# Fitting a nanobody to a helical patch on a DUF721 protein

The target is a DUF721 domain-containing protein from Planctomycetota, and the sequence used here may be just one domain of it.

Target sequence: MNRPSDPPKPRVQSIGSLVGQLISRRGYAQIAATDRFHEAIAAAVGKDLAAEVTVGKLNRGVLKVFAKDSVTIQELTFQKRSIIKQIGKQVPDAKISDIRFAVLTRS

The binder is a nanobody, which starts as: QVQLVESGGGLVQPGGRLRLSCAASGFTDDSYYMQWYRQSPGTERELVAAISASGRFTDYGDSVKGRFTISRDNAKTTVYLEMNSLKPEDTATYYCSATHRGNEYWGRGTQVTVSS

The site is mostly helical. One stretch of the target runs from D35, R36 and E39 through A42, A43 and G46 to K47, while another supplies Q86, K89 and Q90. The nanobody reaches them with its three binding loops, CDR1, CDR2 and CDR3. Numbering is sequential along each chain and follows no antibody scheme.

Every structure and binding effect here is a computed prediction, with nothing measured. Each design makes replacements in the binder and is compared with the baseline, the best design so far.

## The loops against K47, K89 and E39

Would skipping S to D at position 31 mean missing a better binder? No, predicted binding is about the same. In CDR1, S31 rests against the target's A42 and K47, whereas D31 keeps only K47. An acid near a lysine looks attractive, but no new salt bridge appears, perhaps because the binder's D30 already pairs with K47. S31 stays.

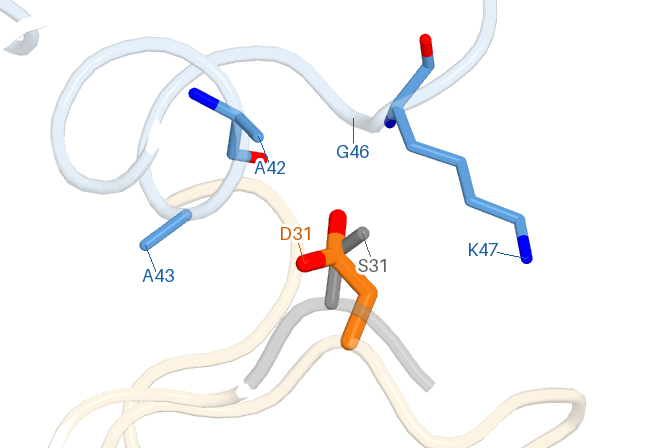
S to D at position 31 beside A42, A43, G46 and K47, with the old side chain gray, the new one orange and target residues blue. Dashes in these pictures mark polar contacts in a single prediction; the description keeps to bonds found in a majority of the models.

Does T to E at position 99 help or hurt? It hurts predicted binding badly. T99, in CDR3, packs against the target's Q86 and hydrogen bonds to K89, but the glutamate design has no reliable placement on the target. A longer, charged side chain may not fit here, even with a lysine nearby. The baseline stands.

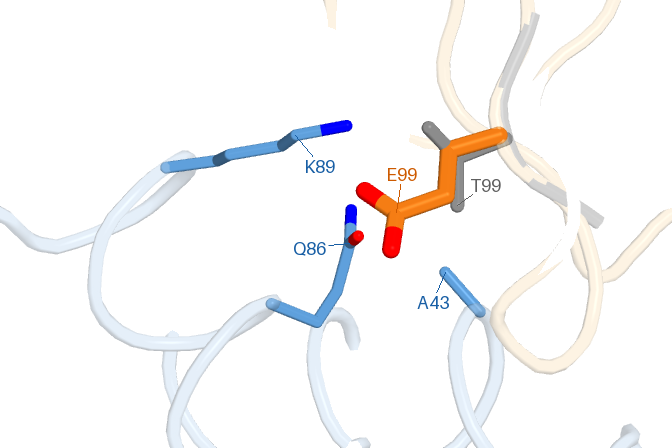
T to E at position 99, overlaid on the baseline pose near the target's A43, Q86 and K89.

Does S to G at position 54 gain or lose affinity? It is predicted to lose a great deal. S54, in CDR2, hydrogen bonds to the target's E39 through both backbone and side chain. Glycine removes the hydroxyl and adds flexibility, either of which could explain why its binding pose is uncertain. Serine remains.

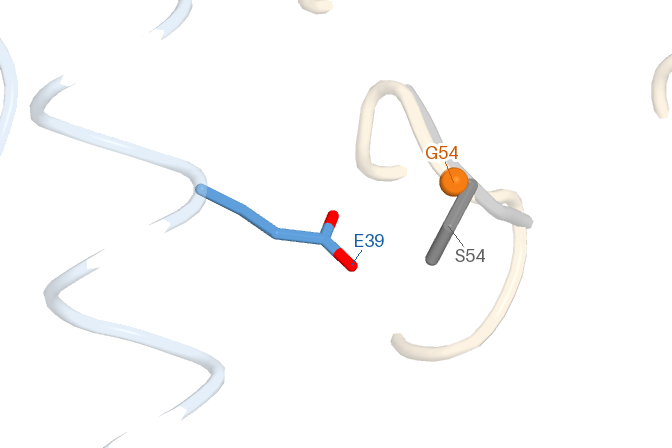
S to G at position 54, with the target's E39.

Is Y to L at position 33 worth keeping? No, modelled binding falls sharply. The CDR1 tyrosine lies against the target's Q90, and with leucine no convincing complex emerges. Leucine is hydrophobic too, but it lacks the reach, flat ring and hydroxyl that may suit this polar surface.

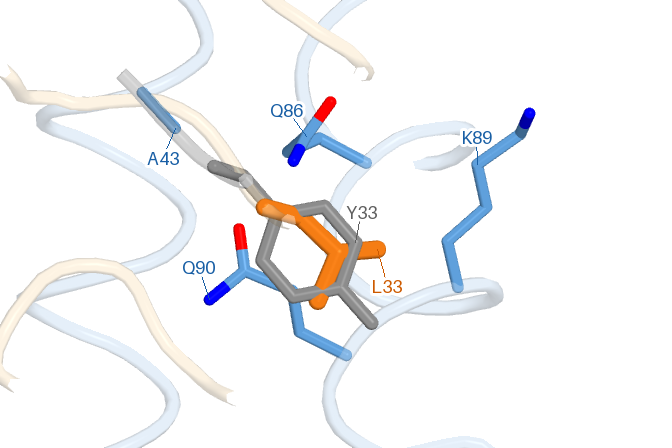
Y to L at position 33, near the target's A43, Q86, K89 and Q90.

Would passing over D to Y at position 29 cost us a better binder? No, it is predicted to bind far worse. D29, in CDR1, sits against the target's K47, while the tyrosine design has no dependable pose. Trading a small acid for a bulky neutral ring plausibly spoils both fit and charge attraction, so D29 stays.

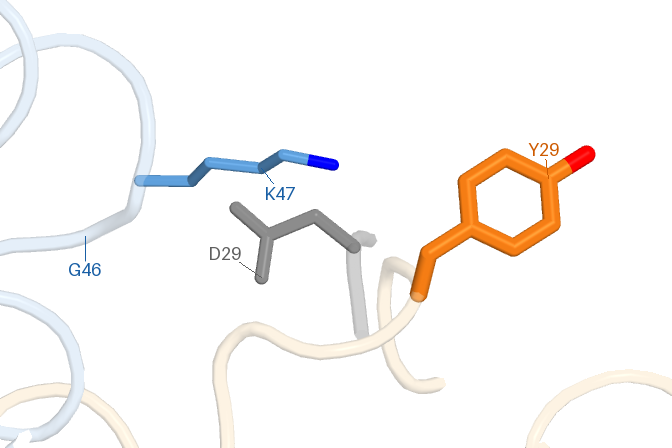
D to Y at position 29, laid onto the baseline pose by the target's G46 and K47.

## CDR2 around E39

Is S to A at position 52 a help or a hindrance? It helps predicted binding and becomes the baseline. S52 hydrogen bonds to the target's E39, whereas A52 only grazes E39 and Q90. Meanwhile the binder's Y33 picks up contact with the target's K89. Giving up a hydrogen bond may pay off here by letting the neighboring loop settle more closely.

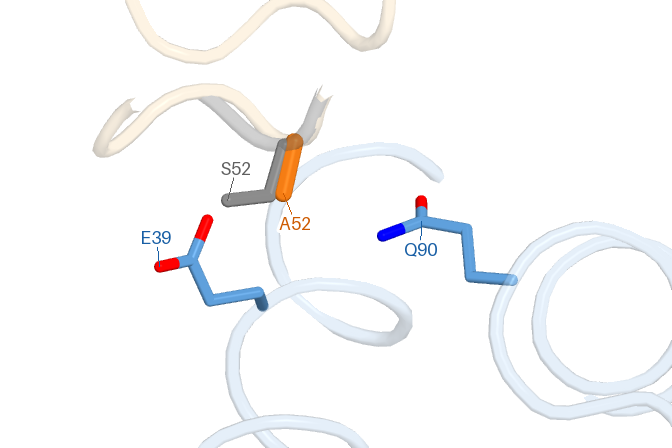
S to A at position 52, with the target's E39 and Q90.

Does affinity rise or fall with S to A at position 54? It falls steeply in the prediction, so the replacement is dropped. Alanine cannot make serine's side-chain hydrogen bond to the target's E39, and the complex becomes uncertain. Since glycine and alanine both fare badly, the missing hydroxyl is a likelier cause than flexibility. Two serines contacting the same glutamate can differ greatly in value.

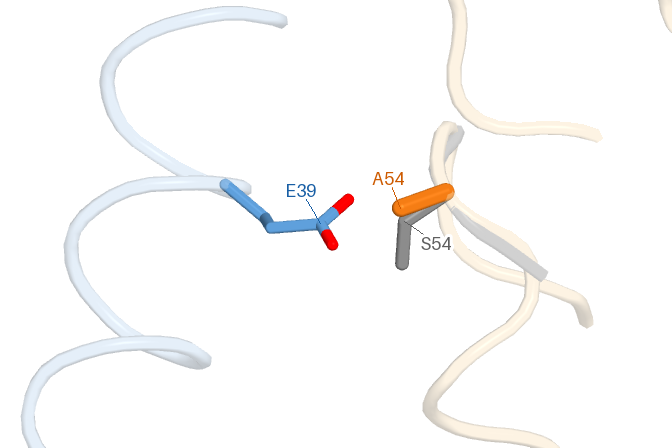
S to A at position 54, superimposed on the baseline pose next to the target's E39.

## CDR3 and the aromatic contacts

Is it worth adopting T to V at position 99, R to H at 101 and G to S at 102 together? No, predicted binding declines severely, leaving no trustworthy pose. In the baseline, R101 and G102 form backbone hydrogen bonds with the target's A43, and G102 also with A44. Valine cannot supply T99's hydrogen bond to the target's K89, and the other replacements might reshape the loop. Their effects cannot be separated.

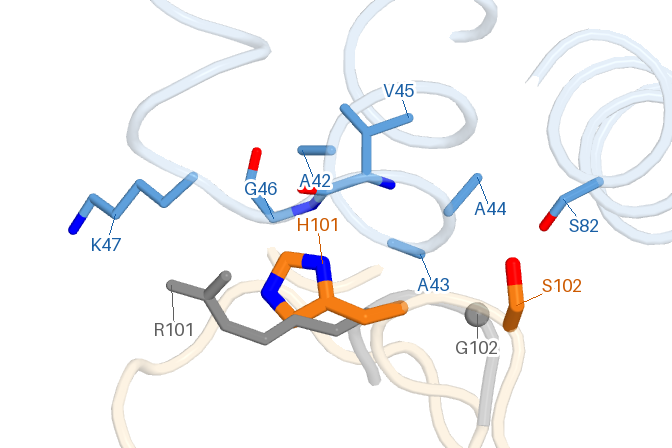
R to H at position 101 and G to S at 102, overlaid on the baseline pose along the target's A42 through K47 and S82.

Would leaving out T to N at position 99 forfeit a better binder? No, expected binding is much poorer, and T99 stays. Asparagine can form hydrogen bonds, yet nothing reliable takes the place of threonine's contacts with the target's Q86 and K89. Together with the glutamate result, this suggests that polarity is not enough and that a short hydroxyl side chain suits the spot.

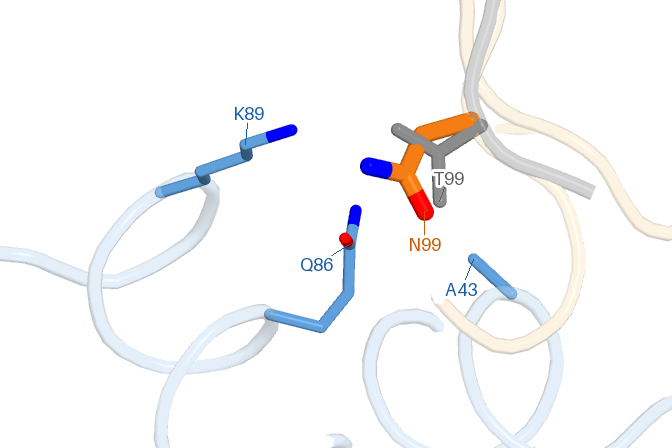
T to N at position 99, placed on the baseline pose near the target's A43, Q86 and K89.

Do F to L at position 57, H to L at 100 and G to S at 102 help or hurt as a set? They hurt predicted binding greatly and are discarded. F57, in CDR2, spreads across the target's D35, R36 and E39, while H100 just brushes A43 and G102 bonds to the target's backbone. The new design has no clear placement. Losing the ring is one possible cause, and serine at 102 is another, since it appears in both sets so far, but neither is tested alone.

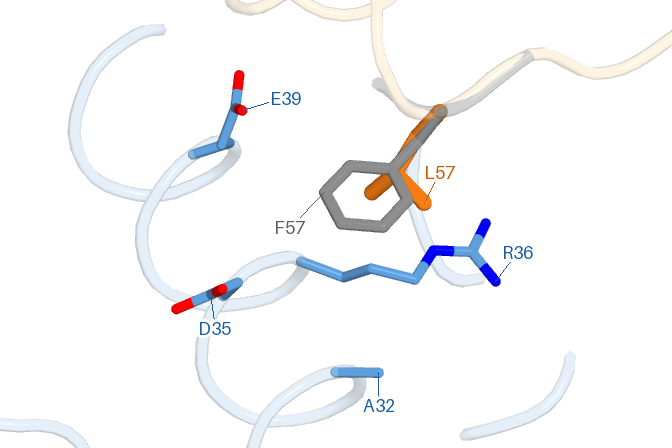
F to L at position 57, laid onto the baseline pose against the target's A32, D35, R36 and E39.

Does Y to S at position 33 gain affinity or lose it? It loses heavily in the prediction, so tyrosine stays. In this baseline, Y33 packs against the target's K89 and Q90 and hydrogen bonds to the K89 backbone. Serine keeps a hydroxyl on a much shorter side chain and yields no credible complex. With the leucine result, that points to a need for tyrosine's size and shape.

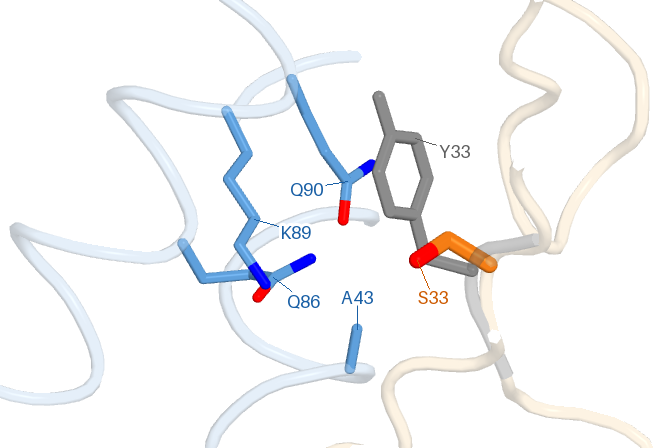
Y to S at position 33, overlaid on the baseline pose by the target's A43, Q86, K89 and Q90.

## The central helix and its charged flanks

Would A to T at position 52 be worth keeping? No, computed binding declines. Where A52 makes only glancing contact, T52 packs against the target's E39 and hydrogen bonds to it. The binder's S31 also gains contact with K47, but Y33 loses its bond to the target's K89 backbone. Both serine and threonine trail alanine, suggesting that a hydroxyl here costs more in overall fit than its bond repays.

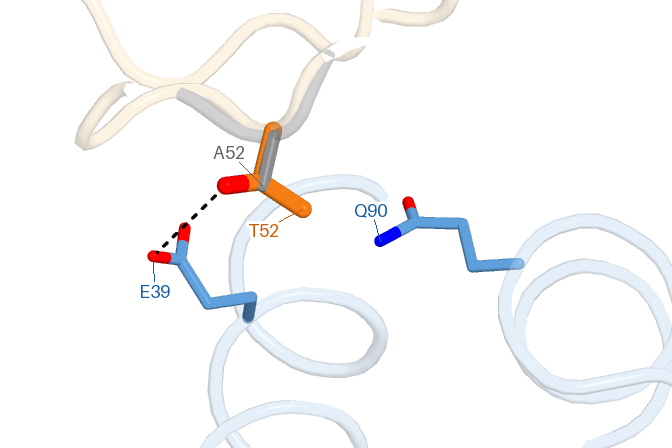
A to T at position 52 near the target's E39 and Q90, with the old binder laid onto the new pose.

Would rejecting S to I at position 31, D to L at 59 and T to S at 99 mean missing a better binder? No, the trio is predicted to bind far worse, with no settled pose. Leucine cannot make the salt bridge between CDR2's D59 and the target's R36. Isoleucine adds bulk where S31 skims A42, A43 and K47, while serine keeps the hydroxyl at 99. The lost salt bridge and crowding are both plausible causes, though neither is isolated.

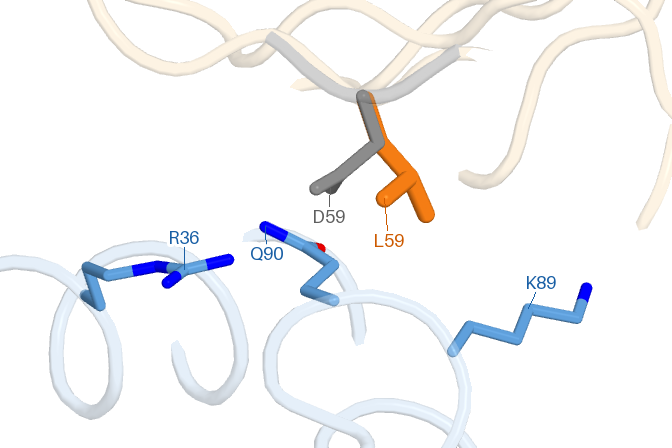
D to L at position 59, superimposed on the baseline pose with the target's R36, K89 and Q90.

Does S to A at position 31 hurt or help? It helps modelled binding and is carried into the baseline. Serine's light touch gives way to alanine packing against the target's A42 and K47. The binder's D29 gains a hydrogen bond to the K47 backbone, although Y33 loses its bond to the K89 backbone. A small nonpolar side chain seems to suit the methyl group of A42 better than serine or aspartate does.

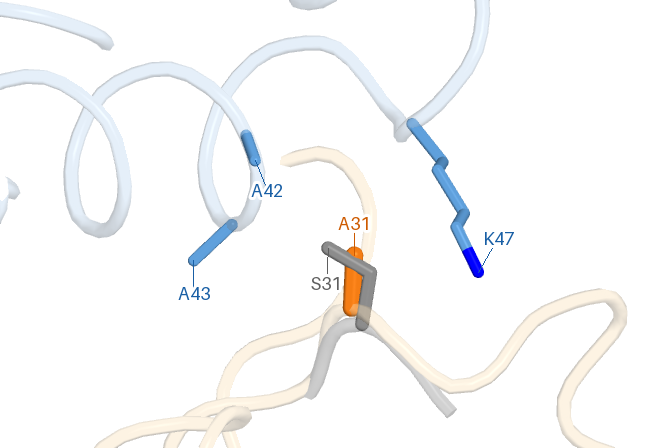
S to A at position 31, beside the target's A42, A43 and K47.

## Position 53 and the CDR3 edge

Is affinity gained or lost with A to G at position 53, T to S at 99 and H to Y at 100? The prediction is a gain, and all three join the baseline. G53 preserves the backbone hydrogen bond to the target's E39. S99 keeps the bond to K89 but gives up packing on Q86, and Y100 lies against G46, where histidine only brushed A43.

Elsewhere, the binder's A52 now packs on E39 and R101 on V45, while A31 loses its K47 packing and G102 its backbone bonds to A43 and A44. The loops appear to reseat, and no single replacement can take the credit. Serine at 99 is evidently tolerated in this setting, despite featuring in the previous trio.

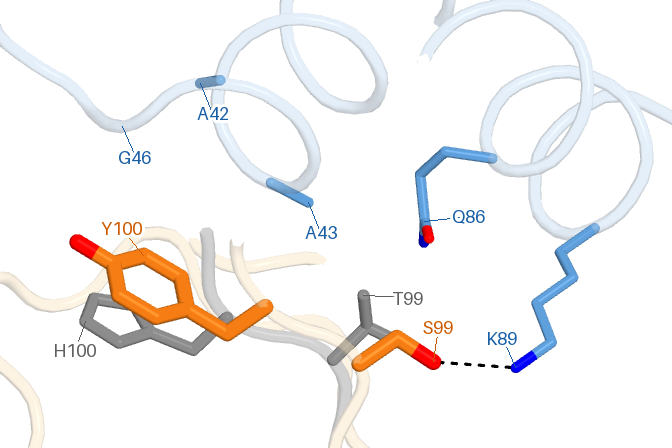
T to S at position 99 and H to Y at 100, with the target's A42, A43, G46, Q86 and K89.

Is G to Y at position 53 worth adopting? No, predicted binding weakens, so glycine stays. Y53 retains the backbone bond to the target's E39 and adds packing against E39, A42 and K47. The extra contacts don't explain the decline, though a large ring may strain a spot where alanine and glycine both fit.

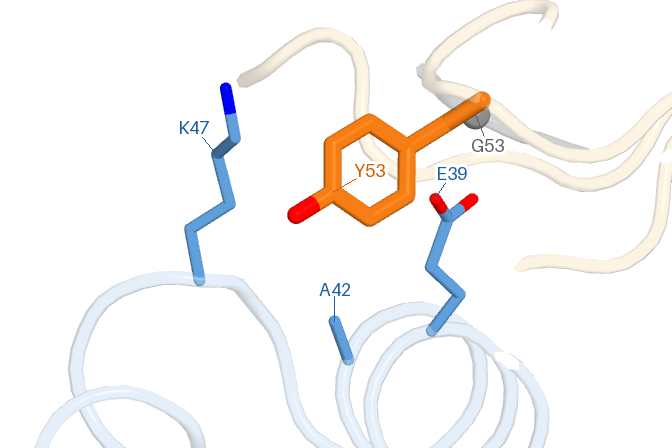
G to Y at position 53, near the target's E39, A42 and K47.

## The whole interface

The best design carries A31, A52, G53, S99 and Y100. It is predicted to bind far better than the starting nanobody, with a confidently modelled interface.

Final sequence: QVQLVESGGGLVQPGGRLRLSCAASGFTDDAYYMQWYRQSPGTERELVAAIAGSGRFTDYGDSVKGRFTISRDNAKTTVYLEMNSLKPEDTATYYCSASYRGNEYWGRGTQVTVSS

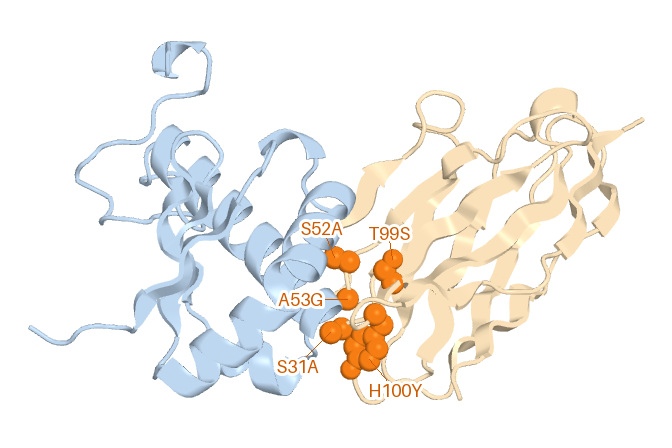
The final complex, with the target pale blue, the binder pale orange and side chains that differ from the start as orange spheres.

For this target, the predictions favor a serine at binder position 54 to hold E39, a tyrosine at 33 against K89 and Q90, and a short hydroxyl side chain at 99 for K89. They prefer small residues nearby: alanine at 31 and 52, and glycine or alanine at 53. D29 is favored beside the target's K47, while Y100 over G46 has support only as part of a set.

The modelled interface also retains salt bridges from the binder's D30, R56, D59 and E104 to the target's K47, D35, R36 and K89, respectively, along with F57's packing and R101's backbone bond to A43. None of these residues is tested alone. The predictions argue against tyrosine at 29 or 53, a hydroxyl at 52, glutamate or asparagine at 99, and giving up S54 or Y33.